User: The target is an HI0074 family nucleotidyltransferase substrate binding protein from unclassified Candidatus Dependentiae.

Target sequence: MEILNERFFSTKKSLARFKESIDRLKNCTQESDRSFFRDSVVQRFEFTYEVFWKFLRAYLDQKRALDVSQIGNPRTTFRAAHLEALLSIQELEDCLKMIEDRNQTSHTYDETFAEELANQTQLYATLIETILSRLTL

Starting antibody Fv, with heavy (HC) and light (LC) chains each numbered sequentially: VH: EVQLQQSGAELVKPGASVKLSCTASGFTITSDSMHWVKQRPEQGLEWIGRIHSKYGLLKYDPKFQGKATITADTSSNSAYLQLSSLTSEDTAVYYCSRYDRYIRAFYWGQGTLVTVSA VL: DIQMTQSPSSLSASLGGKVTITCKASQDVYKELAWYQHKPGKGPRLLIHYASKLHPGIPSRFSGSGSGRDYSFSISNLEPEDIATYYCLQAFQNLTFGGGTKLEIK

This is the structural model for those sequences.
Amino acid sequence: MEILNERFFSTKKSLARFKESIDRLKNCTQESDRSFFRDSVVQRFEFTYEVFWKFLRAYLDQKRALDVSQIGNPRTTFRAAHLEALLSIQELEDCLKMIEDRNQTSHTYDETFAEELANQTQLYATLIETILSRLTL
Amino acid sequence: EVQLQQSGAELVKPGASVKLSCTASGFTITSDSMHWVKQRPEQGLEWIGRIHSKYGLLKYDPKFQGKATITADTSSNSAYLQLSSLTSEDTAVYYCSRYDRYIRAFYWGQGTLVTVSA
Amino acid sequence: DIQMTQSPSSLSASLGGKVTITCKASQDVYKELAWYQHKPGKGPRLLIHYASKLHPGIPSRFSGSGSGRDYSFSISNLEPEDIATYYCLQAFQNLTFGGGTKLEIK
Repeated sequence: MEILNERFFSTKKSLARFKESIDRLKNCTQESDRSFFRDSVVQRFEFTYEVFWKFLRAYLDQKRALDVSQIGNPRTTFRAAHLEALLSIQELEDCLKMIEDRNQTSHTYDETFAEELANQTQLYATLIETILSRLTL
Repeated sequence: EVQLQQSGAELVKPGASVKLSCTASGFTITSDSMHWVKQRPEQGLEWIGRIHSKYGLLKYDPKFQGKATITADTSSNSAYLQLSSLTSEDTAVYYCSRYDRYIRAFYWGQGTLVTVSA
Repeated sequence: DIQMTQSPSSLSASLGGKVTITCKASQDVYKELAWYQHKPGKGPRLLIHYASKLHPGIPSRFSGSGSGRDYSFSISNLEPEDIATYYCLQAFQNLTFGGGTKLEIK
């Protein structure tokens, strides 16, 4: 219970910083600074994604008694969360797309992809926030 | 412009099968789940099932398990609903629909009337 | 399965009046609930999404509210074109429609 609460709090802090970076990019007035704000958004997305799926994994283990072998990676964790009625089917689909975007930041990084991902980040921030709001520890 | 174009009305005999189509334009069916819904005149609307061809997410309402088969063909950008062993209970309008994640709601095709008559 | 109980099954109201339709879910659907208008020979028309958000192009006399298991939908300043059947739809799990409400205008 204490570890789950710490993970929940850490995820909410990361989400807040992620949302802040989205707002800073949106309000950026200096074109020369834009790439720095965009890269911040992408990196905070990466961090928030990692703490979020690991929090969900801990939640499913402790609150739903799922075996860790069934929730060993982001894909199985999101599918299990859907089966446990924590995600709608549409939210599962968005989470699966989020896995793809996260994996692409790890392999090859270019400015075109970074710009496309930055445009998606409001959707992902809203997705994570909505899912977290359903959970009571 | 996003559109879902459904195949035309069908008049079929009991015991036969029918395959209905739903062709998407303005988006690729691999990007979204495609759903099928049945409407009988006095019975309201019933969800049949869904397919997300990219992620392999296929699900049926238990009432339609064995009755309905949902498939997709990415080359024609189309989803299909096949209904087997038709009875008078299958006479209905069948809609396909697509979820839009930004508004969190479904867009619908125009519907296909299936009439099962001896 | 999430069950949706929609009330009433039919309504009769005067032009310019107001009606309210309710849907109760068997479990929390987390505002993943939409309201549709359905007329014979046409596909369902989206009115309200995510419990309370008016779909673009829909008149503001349509409104929705609710959370958890309890949702409601209202039409004010009724017009003749509002004669239709109205459905709620929960989209959280395995999509479930309410039984529908047939609206007549005197």

Expert: All structures and binding changes here are computed predictions, not laboratory measurements.

User: Can I order lysine in place of HC Ser33, leucine in place of HC Phe106 and asparagine in place of LC Gln93 without losing binding?

Expert: No, predicted binding drops sharply. Originally, Ser33 hydrogen-bonds to target Glu93, Phe106 grazes target Gln90, and Gln93 bonds to the backbone of target His82 and Leu87. The new design has no reliable placement, so the cause is unclear.

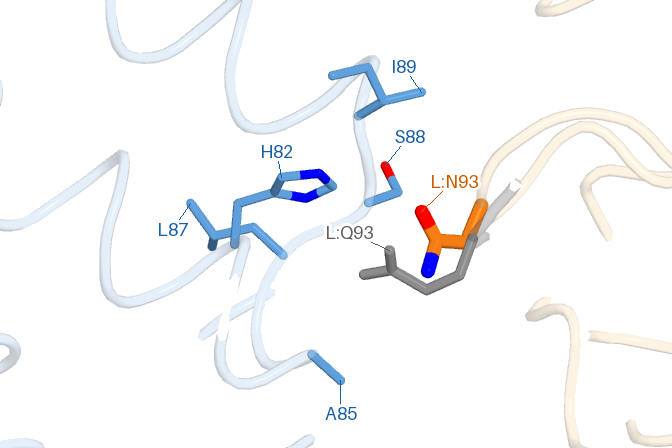
Asparagine in place of LC Gln93 near target His82 and Leu87, with the old side chain gray, the new orange and the target blue. In every panel, a dashed line is a polar contact in that particular model; only those that persist from model to model count as bonds in the text.

User: Are arginine in place of HC Ser33, phenylalanine in place of HC Tyr102 and valine in place of HC Phe106 deleterious?

Expert: Yes, severely so in the prediction, with no dependable binding arrangement. Tyr102 and Phe106 only brush the target beforehand, so crowding at position 33 is a plausible, unproven cause.

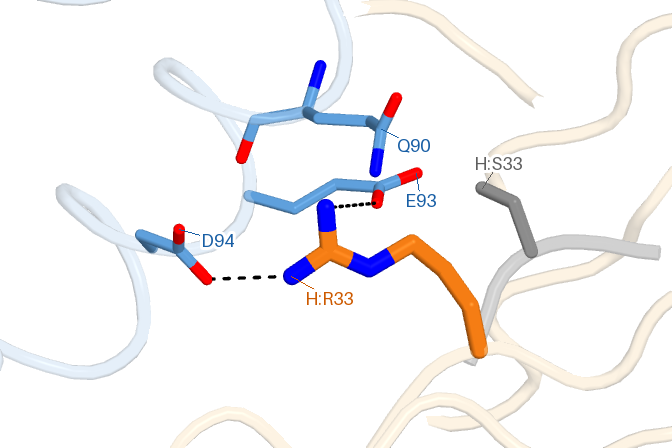
Arginine in place of HC Ser33 near target Gln90, Glu93 and Asp94.

User: Assume glutamine in place of HC Leu57. Is binding predicted to drop?

Expert: Yes, it is predicted to drop. Leucine rests against target Glu93 and Leu96. Glutamine's contacts are uncertain, but its polar amide probably suits that partly greasy surface less well.

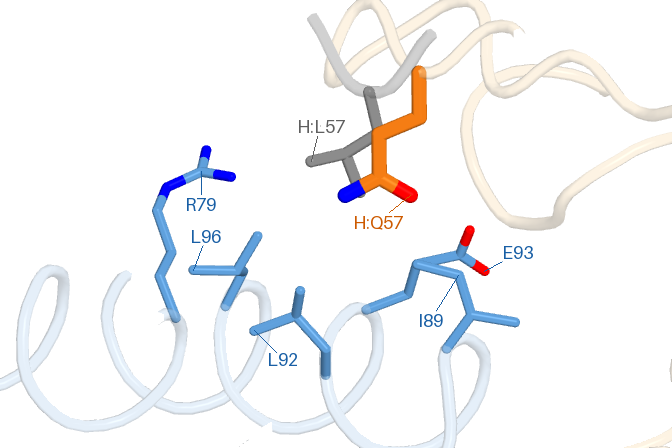
Glutamine in place of HC Leu57 near target Leu92, Glu93 and Leu96.

User: Does asparagine in place of HC His52 make the binder stick better?

Expert: Yes, predicted binding improves. Histidine merely leans on target Glu93, whereas the smaller asparagine hydrogen-bonds to it, which likely explains the gain. The HC Ser33 backbone also bonds to that glutamate, and HC Leu57 reaches target Leu92. However, HC Asp32 now lies near the like-charged glutamate, and LC Gln93 loses its bond to target His82. This becomes the parent sequence.

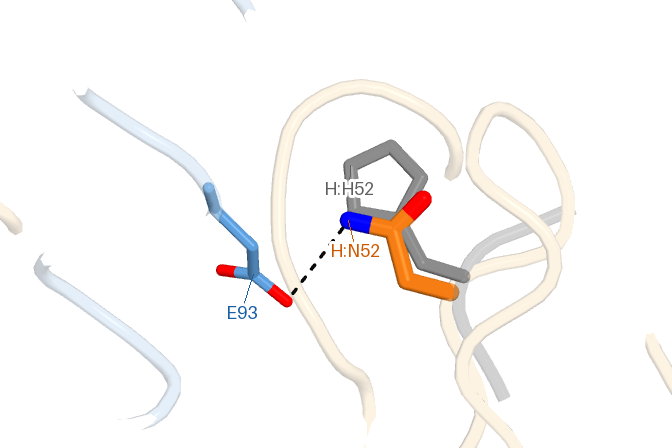
Asparagine in place of HC His52 beside target Glu93.

User: Can I order asparagine in place of HC Tyr55, tryptophan in place of HC Tyr99 and tryptophan in place of LC Tyr30 without losing binding?

Expert: No, expect a large loss. Tyr55 lies against target Leu96, Lys97 and Glu100, hydrogen-bonding to Glu100 and the Lys97 backbone. Tyr99 meets target Gln90, and Tyr30 meets target Arg134. Asparagine may be too short or tryptophan too bulky, but the modelled complex is too uncertain to tell.

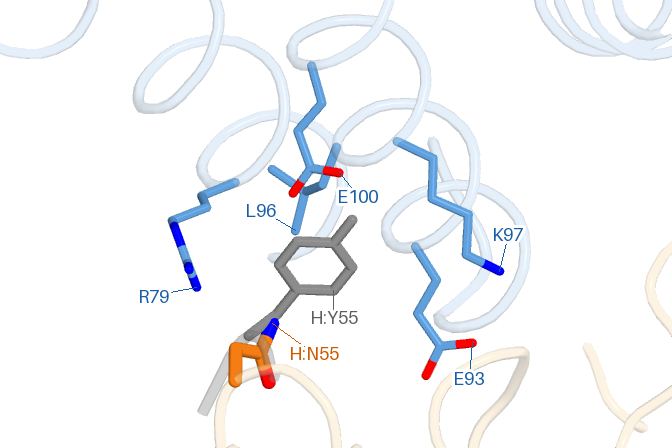
Asparagine in place of HC Tyr55, overlaid on the parent's pose near target Leu96, Lys97 and Glu100.

User: Is serine in place of HC Thr30 deleterious?

Expert: No, it is predicted to be neutral. Neither residue contacts the target consistently, and the parent keeps threonine.

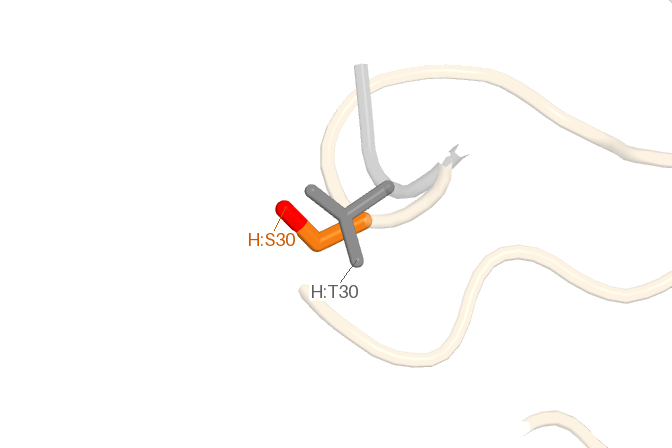
Serine in place of HC Thr30, with no target residue close enough to draw.

User: Assume lysine in place of HC Ser33, leucine in place of HC Arg50 and asparagine in place of HC Tyr102. Does binding drop?

Expert: Yes, it is predicted to fall steeply. Lysine forms a salt bridge with target Glu93 and a hydrogen bond to target Gln90. But leucine scarcely reaches target Ile89, where arginine rested, and asparagine trades packing against target Leu123 for a bond to target Gln120. LC Phe92 also loses target Arg134. The lost packing may outweigh the new polar contacts.

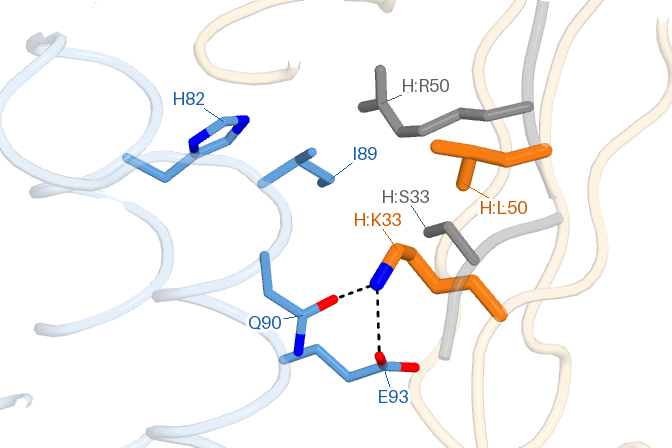
Lysine in place of HC Ser33 and leucine in place of HC Arg50 near target Ile89, Gln90 and Glu93.

User: Do tyrosine in place of HC Ser33, tyrosine in place of HC Arg50 and glutamine in place of LC Phe92 help binding?

Expert: No, predicted binding is much worse, with no trustworthy pose. The design removes Ser33's hydroxyl, Arg50's long side chain and the ring that covers target Ala85, Leu87, Ser88 and Arg134. Any of these could matter.

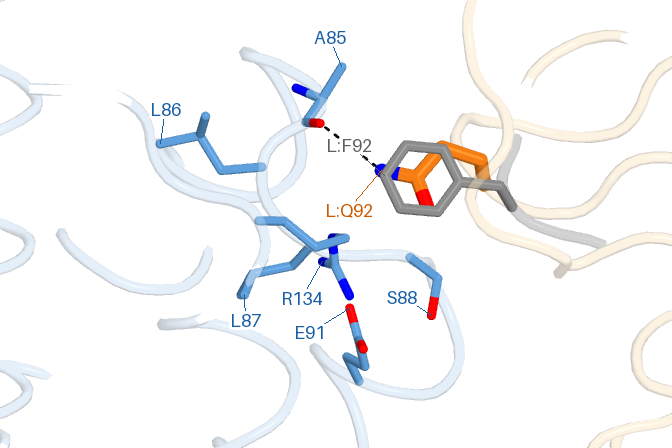
Glutamine in place of LC Phe92 near target Ala85, Leu87, Ser88 and Arg134.

User: Can I order phenylalanine in place of HC Tyr55, tyrosine in place of HC Arg101 and glutamine in place of LC Ala91 without losing binding?

Expert: No, binding likely drops in the model. Phenylalanine keeps Tyr55's packing but loses its hydrogen bonds. Tyr101 touches target Asp94 and Leu123 without arginine's salt bridge to the aspartate. Position 91 still only skims the target, so the missing polar contacts seem the likelier cause.

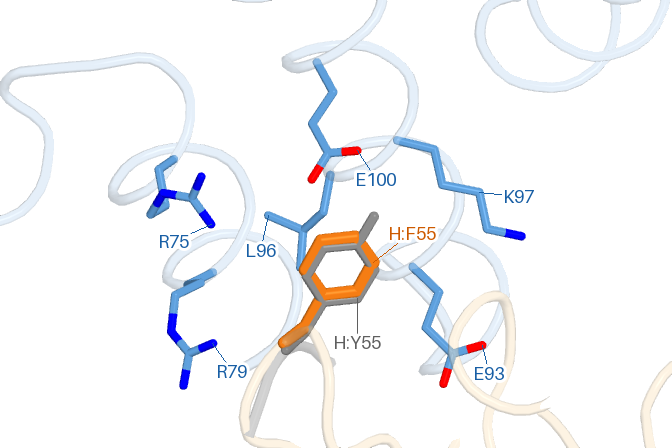
Phenylalanine in place of HC Tyr55 near target Leu96, Lys97 and Glu100.

User: Are lysine in place of HC Arg50, histidine in place of HC Tyr55 and tryptophan in place of LC Tyr50 deleterious?

Expert: Yes, the predicted loss is large, and the new contacts cannot be trusted. LC Tyr50 only grazes target Thr130 in the parent, so suspicion falls more on disturbing HC Arg50 against target Ile89 or HC Tyr55 against target Glu100.

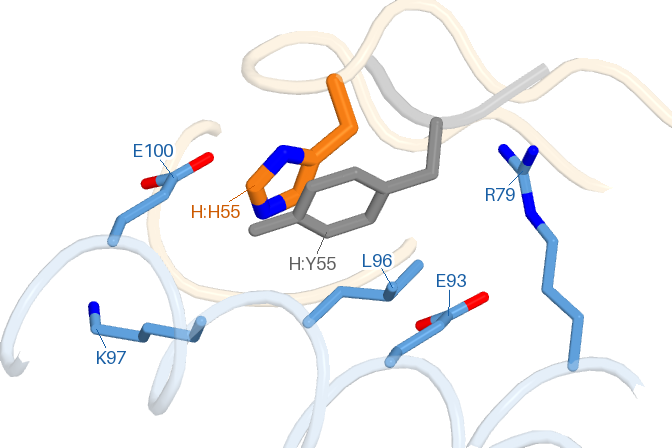
Histidine in place of HC Tyr55 near target Leu96, Lys97 and Glu100.

User: Assume serine in place of HC Asp32, glutamine in place of LC Glu32 and asparagine in place of LC Ala91. Does binding drop?

Expert: No, it is predicted to rise. Serine removes a negative charge near target Glu93 and Asp94. Glutamine turns a like-charge encounter with target Glu91 into a hydrogen bond, and asparagine bonds to target Gln90, which alanine hardly reached. Less repulsion and more hydrogen bonding plausibly share the credit. All three enter the parent sequence.

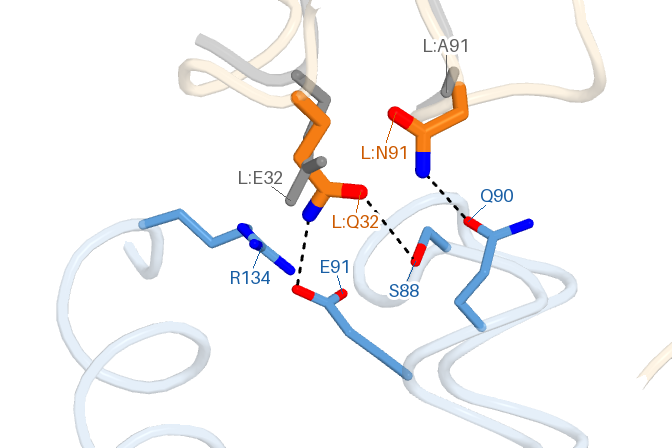
Glutamine in place of LC Glu32 and asparagine in place of LC Ala91 near target Ser88, Gln90 and Glu91.

User: Do valine in place of HC Ile103, glycine in place of HC Ala105 and aspartate in place of LC Asn94 help binding?

Expert: Yes, predicted binding improves, and all three are carried forward. None holds a lasting target contact before or after, so contacts do not explain the gain.

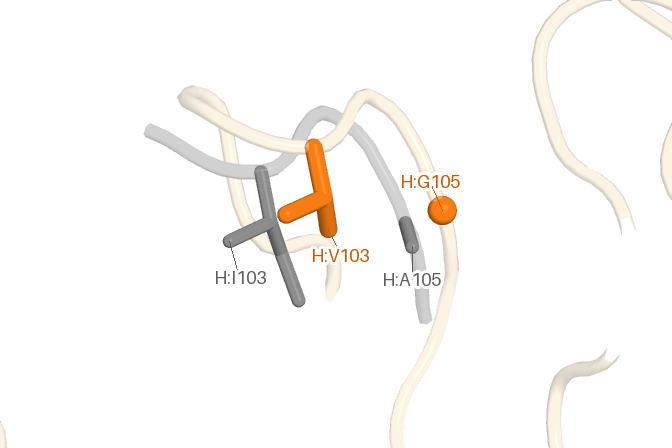
Valine in place of HC Ile103 and glycine in place of HC Ala105, with no target residue close enough to draw.

User: Can I order tyrosine in place of HC Ser32, tyrosine in place of HC Lys54 and asparagine in place of HC Arg101 without losing binding?

Expert: No, predicted binding falls a long way. Tyr32 adds little contact. Tyr54 and Asn101 offer hydrogen bonds where there were salt bridges to target Glu100 and Asp94, respectively, and contact with target Leu123 at position 101 disappears. These acids appear to prefer positively charged partners here.

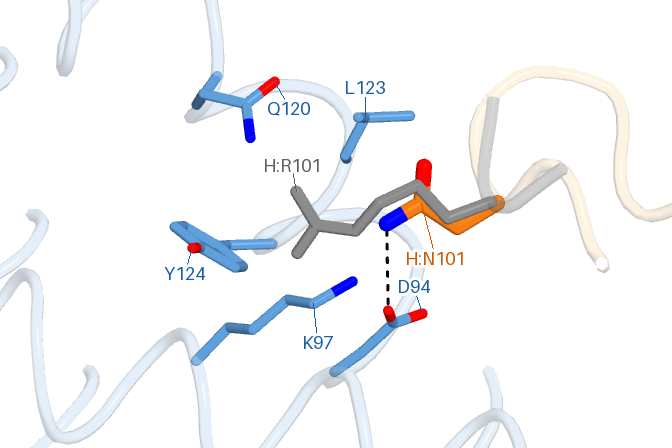
Asparagine in place of HC Arg101 near target Asp94, Lys97 and Leu123.

User: Is arginine in place of LC Gln93 deleterious?

Expert: No, predicted binding stays about level. Glutamine has no stable target contact in this parent, and arginine only brushes target Ala85. Glutamine stays.

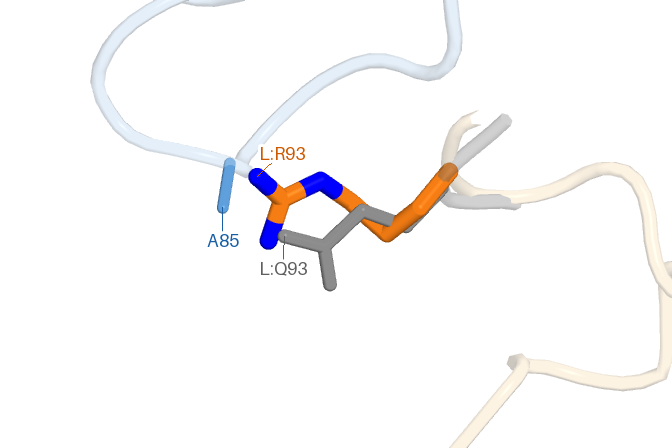
Arginine in place of LC Gln93 near target Ala85.

User: Which design is best overall, and what does this target want?

Expert: The best carries HC Ser32, Asn52, Val103 and Gly105 with LC Gln32, Asn91 and Asp94, and is predicted to bind far better than the start.

Final sequence: VH: EVQLQQSGAELVKPGASVKLSCTASGFTITSSSMHWVKQRPEQGLEWIGRINSKYGLLKYDPKFQGKATITADTSSNSAYLQLSSLTSEDTAVYYCSRYDRYVRGFYWGQGTLVTVSA VL: DIQMTQSPSSLSASLGGKVTITCKASQDVYKQLAWYQHKPGKGPRLLIHYASKLHPGIPSRFSGSGSGRDYSFSISNLEPEDIATYYCLQNFQDLTFGGGTKLEIK

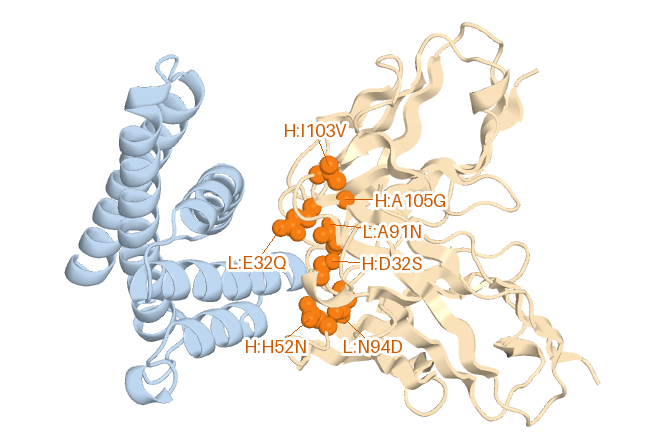
The final complex, with the target pale blue, the binder pale orange and the changed side chains as orange spheres.

The predictions favor compact, neutral hydrogen-bonding residues, HC Ser33 and Asn52, at target Glu93, and amides, LC Gln32 and Asn91, at target Glu91 and Gln90. They favor positive charges, HC Lys54 and Arg101, opposite target Glu100 and Asp94. Packing comes from hydrophobic HC Leu57, the long HC Arg50, and the rings of HC Tyr55, Tyr99 and Tyr102 and LC Tyr30 and Phe92, with Tyr55 also hydrogen-bonding.

The predictions argue against acids facing the target's acidic patch, bulk at HC 33, glutamine at HC 57, and giving up Tyr55 or the salt bridges. Only the HC 52 and 57 effects are isolated; the other preferences are inferred from combined substitutions.